The target is a STAS/SEC14 domain-containing protein from Alphaproteobacteria, with the sequence: MDADCAYRHCVGAIHGSVTLAVQRDMLWISVTKEAAGEDLLECFRHALASGHLATKMPTLVDLSSFTGNVDWQAIDQIRQLAPWGTGKGPRSRVAYVSRDSFFRFMLKIVEVLFPMTSHRQFDDQAHALEWLGEQR

The starting design is a 67-residue minibinder: MSKRAKQLVEALKLFAKELKKRYPDMTPEELQEIIVKIIKDGEEDFPGEILDRIVDEVKEELDKILE

A model of the two together, with the target as the first chain:
């Protein structure tokens, strides 16, 4: 475990997993293969109970290995768990790493569901991290 | 209908419910215009026939939501 990692939780199996980590005041989410939306929801519930999540936390969502279906019911339940992005200061940023052009389309919908945060898709992690670093 | 199209329909239904909750005075025409803009932005990713079917399925759900 990285010495700077405040929290890490992984849910899933060989057919797909969700890893959620809080490191250097940043939220890292990795979703692989055909991970179920209920595994993502479990990760968020566990992380909220841990006390390590903040509402203005810059977030990287690594979808580069995700081949499953978006579970919009799980996303809606996550939306209801906490007022993500609220509080004083500029809007926090959520970067999505994926080369899948369909997901760019889905982000229009995500922006309505999570209006207190900025959402953007990137082809690679380096550009995503650069954009997230612009958040002060 | 493809998996991608079904996921888009599911997402748009949730979108419509959230917009109606947030803006209860929104007319059916205003909501439809927003949905068409989202679908049109995706035109590069779907054949026109698929987009038309998505609009039809979402319109049926919109009628239920706005009823």
């Amino acid at each position: 475990m990285d010495a700077d990692c405040a929290y890490r939780h992984c849910v899933g199996a060989i057919h797909g997993s969700v890893t959620l980590a809080v490191q250097r005041d940043m939220l890292w989410i990795s979703v692989t293969k055909e991970a179920a939306g209920e595994d993502l929801l479990e990760c968020f519930r566990h992380a909220l109970a841990s006390g390590h999540l903040a509402t203005k936390m810059p977030t990287l969502v690594d979808l580069s290995s995700f081949t499953g279906n978006v579970d919009w019911q799980a996303i809606d339940q996550i939306r209801q768990l906490a007022p993500w992005g609220t509080g004083k200061g500029p809007r926090s940023r959520v970067a999505y790493v994926s080369r899948d052009s369909f997901f760019r389309f889905m982000l229009k919908i995500v922006e309505v569901l999570f209006p207190m945060t900025s959402h953007r898709q990137f082809d690679d992690q380096a550009h995503a991290l650069e954009w997230l670093g612009e958040q002060r | 209908m493809s998996k991608r199209a079904k996921q888009l329909v599911e997402a748009l239904k949730l979108f419509a419910k959230e917009l109606k909750k947030r803006y209860p005075d929104m007319t059916p025409e205003e909501l439809q215009e927003i949905i068409v803009k989202i679908i049109k932005d995706g035109e590069e990713d779907f054949p026109g026939e698929i987009l038309d079917r998505i609009v039809d399925e979402v319109k049926e759900e919109l009628d239920k939501i706005l009823e």

The site on the target is a largely helical, hydrophobic surface formed by Trp72, Phe102, Phe105, Met106, Ile109, Val112 and Leu113, with Asn69, Asp76, Arg79, Asp100 and Lys108 at its margins. The binder lays its first helix across this surface, with further contacts from the second helix and the following loop. Residues numbered above 67 always belong to the target. All structures here are predicted, and every binding outcome is computed from them rather than measured. Each variant is made from the template, the best design so far.

The first variant combines Ala11→Gly and Asp41→Gln. In helix 1, Ala11 rests against Trp72, Met106 and Ile109, while Asp41 in helix 2 only grazes Phe105 and Lys108. Of the two designs, the better predicted binder is the variant, which becomes the template. Gly11 makes little contact, whereas Gln41 packs against Lys108 and hydrogen-bonds to it. The longer side chain may reach its partner more easily, or glycine may let helix 1 settle closer.

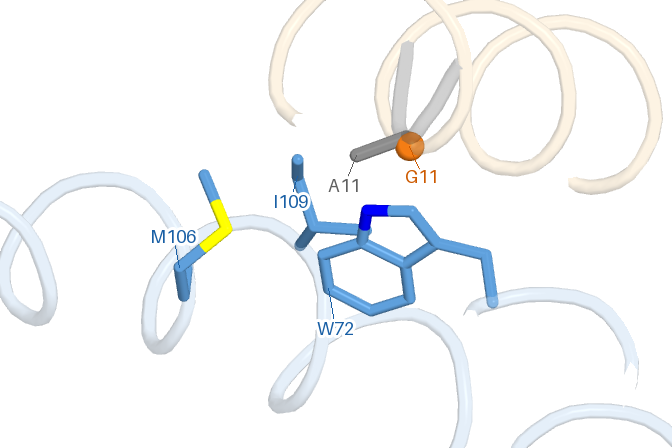
Ala11→Gly beside target Trp72, Met106 and Ile109, with the old side chain gray, the new one orange and target residues blue. Each close-up shows one of several predicted models, with close polar atoms joined by dashes; the text follows the consensus of the predictions, so the two can differ.

Arg4→Gly and Phe46→Asp alter a helix 1 arginine that forms a salt bridge with Asp100 and lies against Phe102, and a loop phenylalanine that contacts Phe102 and Phe105. With these substitutions, the binder ends up with far worse predicted binding. No reliable pose emerges, perhaps because both residues covered Phe102 and a carboxylate is a poor neighbor for aromatic rings.

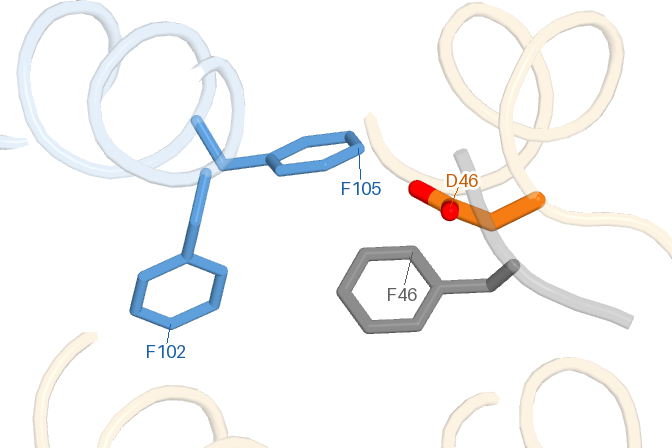
Phe46→Asp, overlaid on the template's pose, near target Phe102 and Phe105.

Asp45→Phe is paired with Pro47→Ser. Asp45, in helix 2, hydrogen-bonds to Ser101 and forms a salt bridge with Arg104; Pro47, in the loop, has no lasting target contact. Relative to the template, the pair is predicted to favor complex formation, and both are carried forward. Phe45 packs against Ser101, Phe102 and Phe105, and binder Ile38 and Gln41 now meet Phe105, which Phe46 leaves. Burying aromatic surface plausibly outweighs the lost polar bonds, although Ser47 could contribute indirectly.

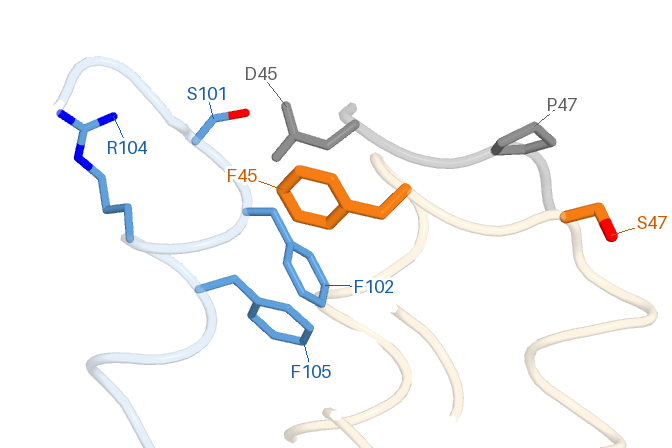
Asp45→Phe and Pro47→Ser with target Ser101, Phe102, Arg104 and Phe105.

Arg22→Ile and Phe45→Leu change that new ring and a helix 1 arginine that hydrogen-bonds to the Val112 backbone and lies against Pro115. Set against the template, the variant's predicted binding is far inferior. Ile22 loses steady contact, while Leu45 keeps the same partners. The missing hydrogen bond, the smaller side chain at 45, or both may be responsible.

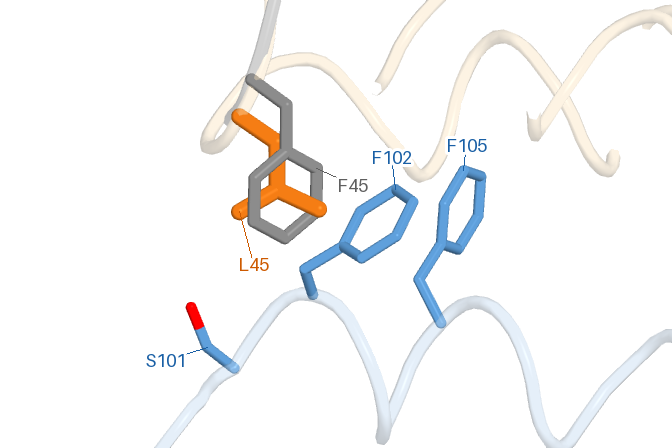
Phe45→Leu beside target Ser101, Phe102 and Phe105.

Arg4→Leu and Leu8→Asn replace the partner of Asp100 and a helix 1 leucine seated on Phe105 and Met106. This variant is expected to be a much worse binder than the template. It has no dependable pose. An amide amid hydrophobic side chains is a likely liability, since it sheds water without finding hydrogen-bond partners.

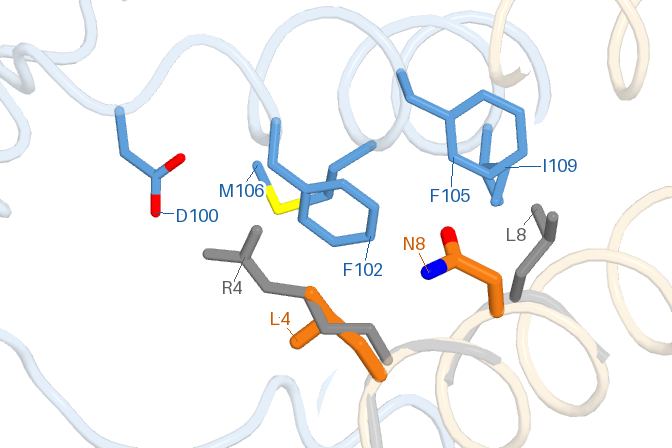
Leu8→Asn and Arg4→Leu with target Asp100, Phe102, Phe105, Met106 and Ile109.

Gly11→Phe accompanies Glu18→Ile. Gly11 scarcely meets Trp72 and Ile109, and Glu18 forms a salt bridge with Arg79 while lying against Leu113. Between template and variant, the prediction favors the template by a wide margin. Phe11 contacts Trp72, Met106, Ile109 and Leu113, but binder Leu12 leaves Ile109, Gln41 loses its hydrogen bond, and Ile18 cannot pair with a charge. The ring may wedge the surfaces apart, compounding the loss of the salt bridge.

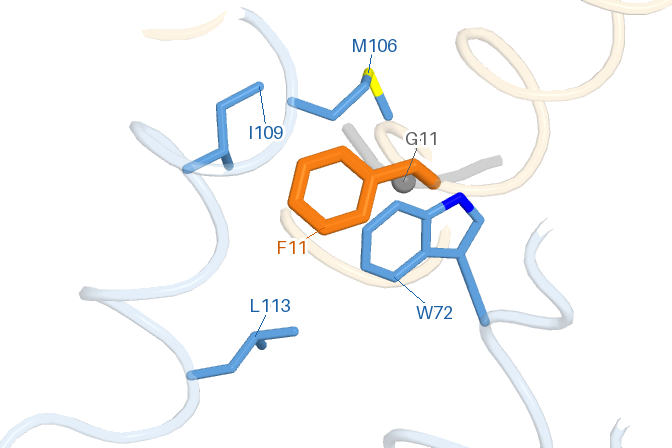
Gly11→Phe among target Trp72, Met106, Ile109 and Leu113.

Phe15→Met alters a helix 1 residue that packs against Ile109 and Val112. The binder ends up binding better in the prediction, and this variant becomes the template. Met15 retains both partners, and binder Leu19 now reaches Val112. A flexible chain probably fits these branched residues more closely than a rigid ring does.

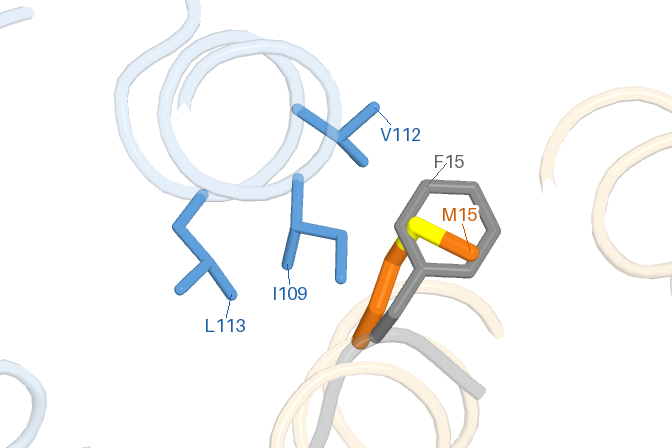
Phe15→Met near target Ile109, Val112 and Leu113.

Gln7→Asn is combined with Lys59→Val. In helix 1, Gln7 hydrogen-bonds to Asn69 and the Val70 backbone, packs against both and Phe102, and bonds through its own backbone to Trp72; Lys59, in helix 3, has no steady contact. The pair seems to leave predicted complex formation unaffected, and the template stands. Asn7 gives up Asn69 and the packing, but keeps the backbone bonds and adds another bond to Trp72, which may compensate. Val59 stays clear of the target.

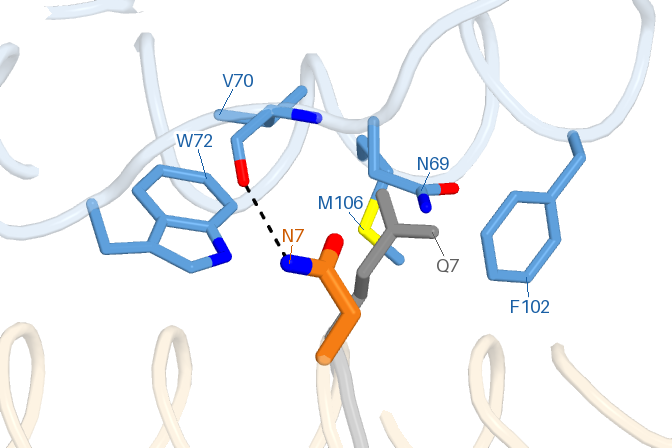
Gln7→Asn with target Asn69, Val70, Trp72, Phe102 and Met106.

Arg4→Lys and Phe46→Glu change two residues lying against Phe102, the first also paired with Asp100. Compared with the template, the variant's modelled binding proves far inferior. Lys4 preserves the arginine's contacts, but Glu46 hardly reaches Phe102, and binder Phe45 and Gln41 lose contacts too. This points to the charge at 46, which may unsettle the packing of helix 2.

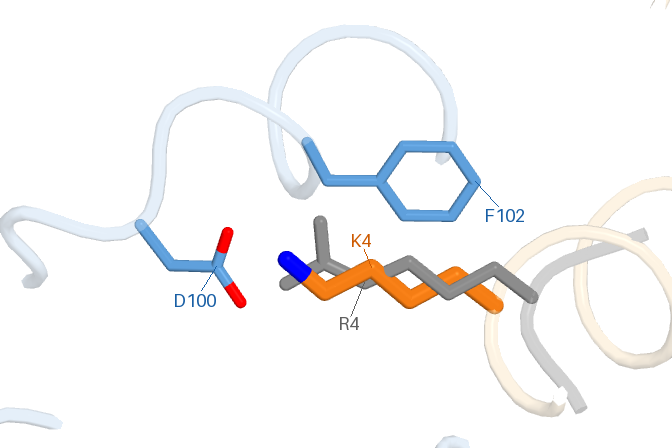
Arg4→Lys beside target Asp100 and Phe102.

Arg4→Leu with Glu18→Asp alters the salt-bridge partners of Asp100 and Arg79. The variant is predicted to be about as good a binder as the template, which is retained. Asp18 still pairs with Arg79, and Leu4 keeps only the packing against Phe102. The Asp100 bridge therefore appears dispensable, making Asn8 the likelier cause of the earlier result with Leu4.

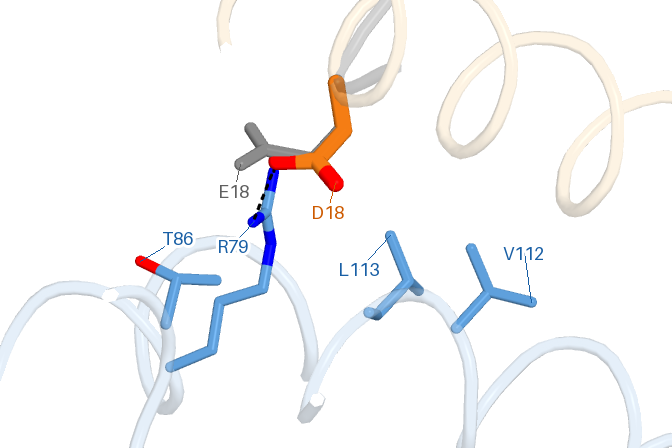
Glu18→Asp with target Arg79, Thr86, Val112 and Leu113.

Phe45→Tyr adds a hydroxyl to the ring that contacts Ser101, Phe102 and Phe105. Of the two designs, the template is the better predicted binder. Tyr45 keeps those partners and gains a hydrogen bond to the Ser101 backbone, so the contacts do not explain the decline. Partly burying the hydroxyl may cost more than the bond returns.

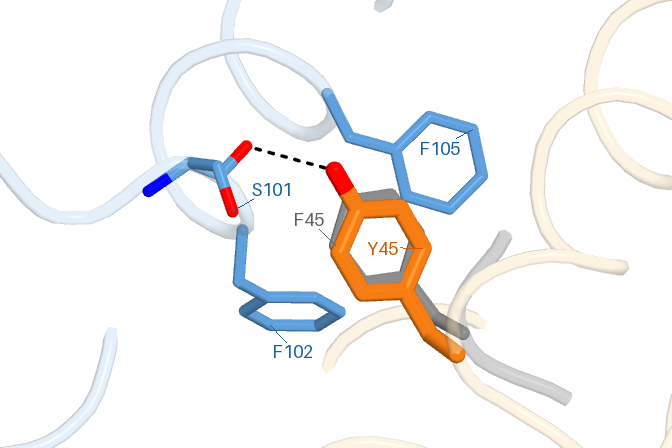
Phe45→Tyr beside target Ser101, Phe102 and Phe105.

Gln7→Asn next appears with Asp52→Glu, changing the glutamine bonded to Asn69, Val70 and Trp72 and a helix 3 residue without steady contacts. Predicted binding ends up much as before, and neither is kept. Asn7 again bonds to Val70 and Trp72, while Glu52 remains outside the interface.

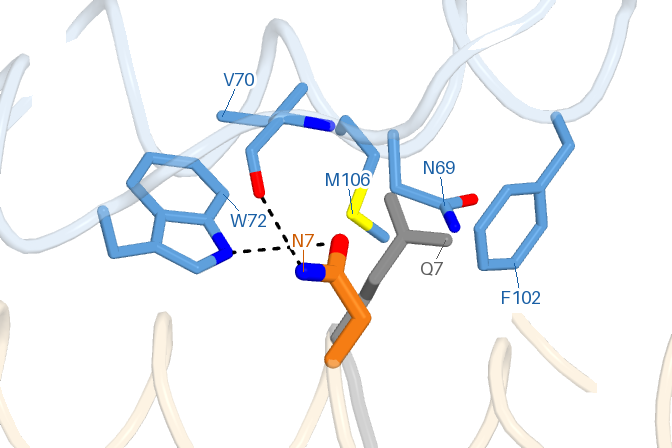
Gln7→Asn near target Asn69, Val70, Trp72, Phe102 and Met106.

Gln7→Ala and Arg22→Ile replace the side chains that hydrogen-bond to the backbones of Val70 and Val112. Relative to the template, they are predicted to disfavor complex formation. Ala7 retains only its backbone bond to Trp72, and Ile22 just brushes Val112. Helix 1 plausibly loses an anchor toward each end, though the two effects cannot be separated.

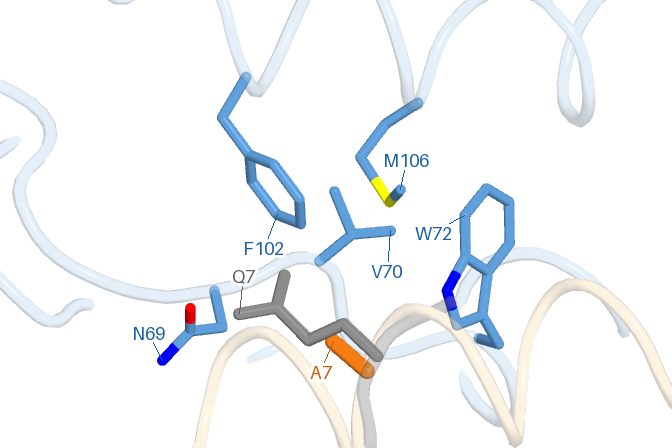
Gln7→Ala with target Asn69, Val70, Trp72, Phe102 and Met106.

Lys21→Gln removes a charge from a helix 1 position with no persistent target contact. The variant's computed binding is essentially indistinguishable from the template's, so it is not adopted. Gln21 also makes no steady contact, which probably explains the indifference.

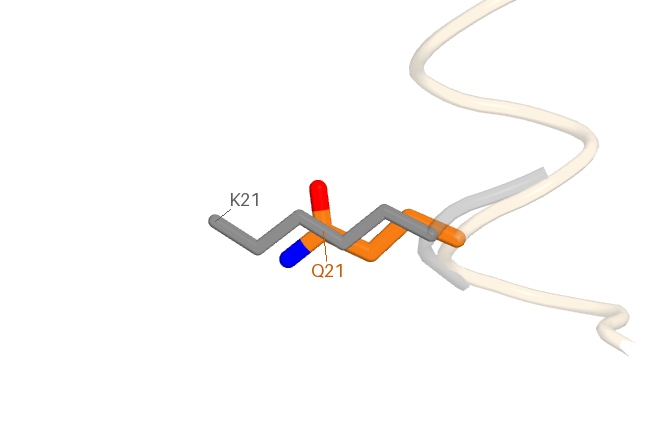
Lys21→Gln, with no target residue close enough to be drawn.

Lys6→Leu and Gln7→Asn change helix 1 neighbors, the first free of steady contacts and the second bonded to Asn69, Val70 and Trp72. The variant is expected to bind about as well as the template, which remains. Leu6 finds no partner. Asn7 keeps the backbone bonds but lacks the extra bond to Trp72, suggesting that this compensation is unnecessary.

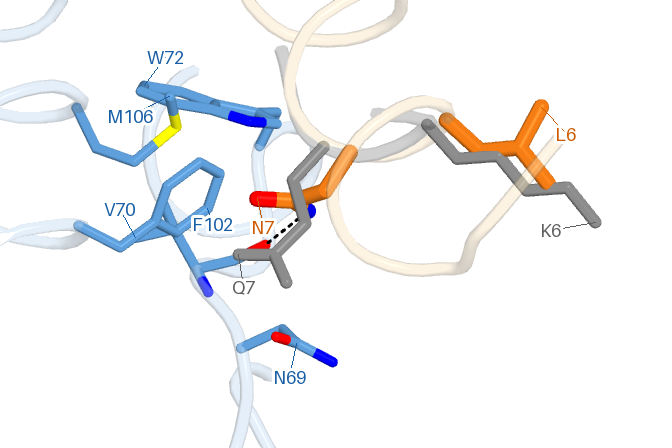
Gln7→Asn and Lys6→Leu with target Asn69, Val70, Trp72, Phe102 and Met106.

Gln7→Asn alone shortens the side chain that contacts Asn69, Val70 and Phe102. Neither design is the better predicted binder, and the template is unchanged. Asn7 bonds to the Val70 backbone and Trp72, so either amide seems adequate without any need to reach Asn69.

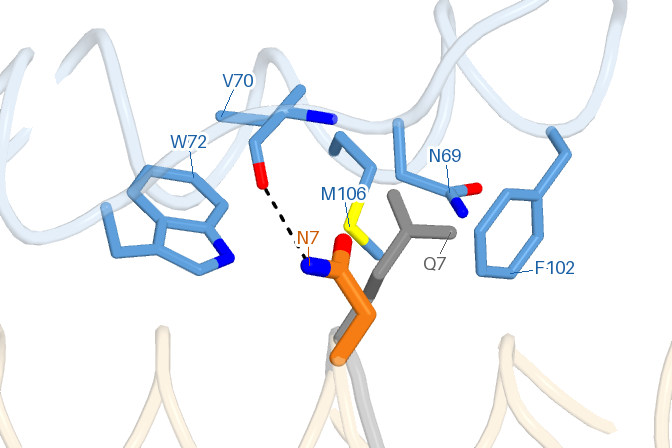
Gln7→Asn among target Asn69, Val70, Trp72, Phe102 and Met106.

Gly11→Arg and Arg22→Gln alter the glycine facing Trp72 and Ile109 and the arginine that engages Val112 and Pro115. The binder ends up binding far worse in the model. Arg11 packs against Trp72 and Met106 and forms a salt bridge with Asp76, but binder Gln7 loses its bonds to Asn69 and Trp72, and Gln22 makes no steady contact. As with phenylalanine, bulk at 11 may displace the helix, although position 22 could share the blame.

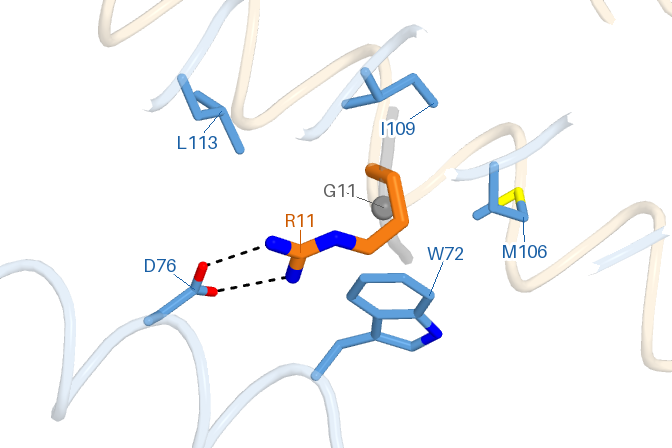
Gly11→Arg with target Trp72, Asp76, Met106, Ile109 and Leu113.

Leu8→Phe and Phe46→Tyr enlarge the leucine on Phe105 and Met106 and the ring on Phe102. Together they are predicted to disfavor complex formation strongly. Phe8 additionally reaches Ile109, but Tyr46 only skims Phe102 and Phe105, and binder Ile38 loses Phe105. Crowding around that target ring is a plausible cause, to which either substitution may contribute.

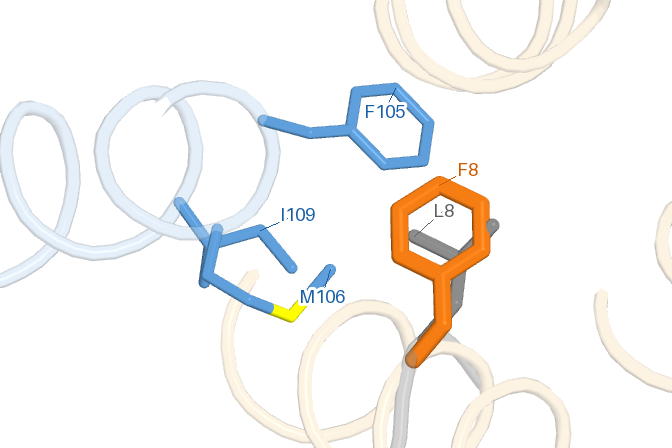
Leu8→Phe beside target Phe105, Met106 and Ile109.

Arg4→Lys with Gln7→Asn changes the residues bonded to Asp100 and to Asn69, Val70 and Trp72. Set against the template, the variant's predicted binding is about equal, and it is not carried forward. Lys4 covers Phe102 without a salt bridge, and Asn7 bonds to Val70 and Trp72. This tolerance of lysine further implicates Glu46 in the earlier pairing.

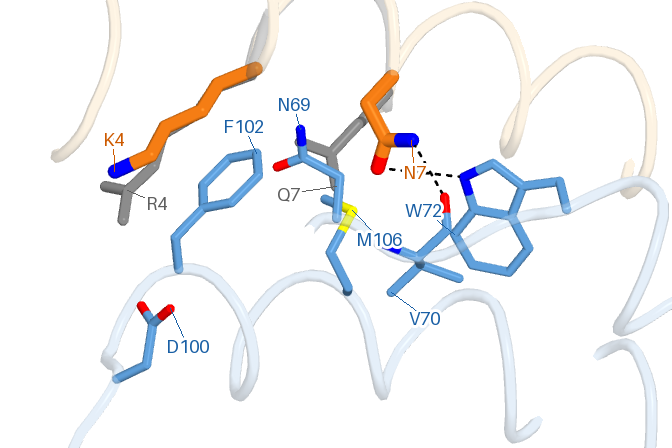
Gln7→Asn and Arg4→Lys with target Asn69, Val70, Trp72, Asp100, Phe102 and Met106.

The best design overall carries Ala11→Gly, Phe15→Met, Asp41→Gln, Asp45→Phe and Pro47→Ser. It has a confidently modelled interface and is predicted to bind far better than the starting design. Its sequence is: MSKRAKQLVEGLKLMAKELKKRYPDMTPEELQEIIVKIIKQGEEFFSGEILDRIVDEVKEELDKILE

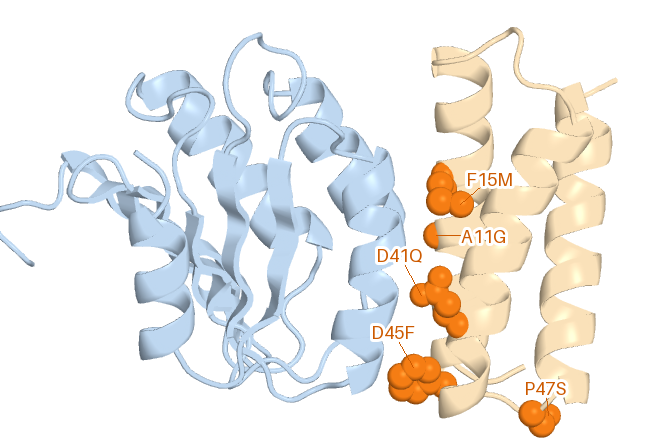
The final complex, with the target pale blue, the binder pale orange and side chains that differ from the start as orange spheres.

For this target, the predictions favor closely fitted hydrophobic coverage. Binder Leu8, Ile38, Phe45 and Phe46 cover the patch around Phe102 and Phe105, while Leu12, Leu14, Met15 and Leu19 meet Trp72, Ile109, Val112 and Leu113. Single substitutions support methionine over phenylalanine at 15 and phenylalanine over tyrosine at 45. Paired substitutions suggest, less directly, a minimal side chain at 11, leucine at 8 and phenylalanine at 46.

At the margins, the predictions favor an amide at 7 for the Val70 backbone, an acid at 18 for Arg79, arginine at 22 for the Val112 backbone, and glutamine at 41 for Lys108. Position 4 accepts arginine, lysine or leucine, each covering Phe102. The changes to avoid appear to be bulk at 11, polarity or extra size at 8, and a charge or hydroxyl at 46; a new contact seems to offer little when it disturbs the fit of its neighbors.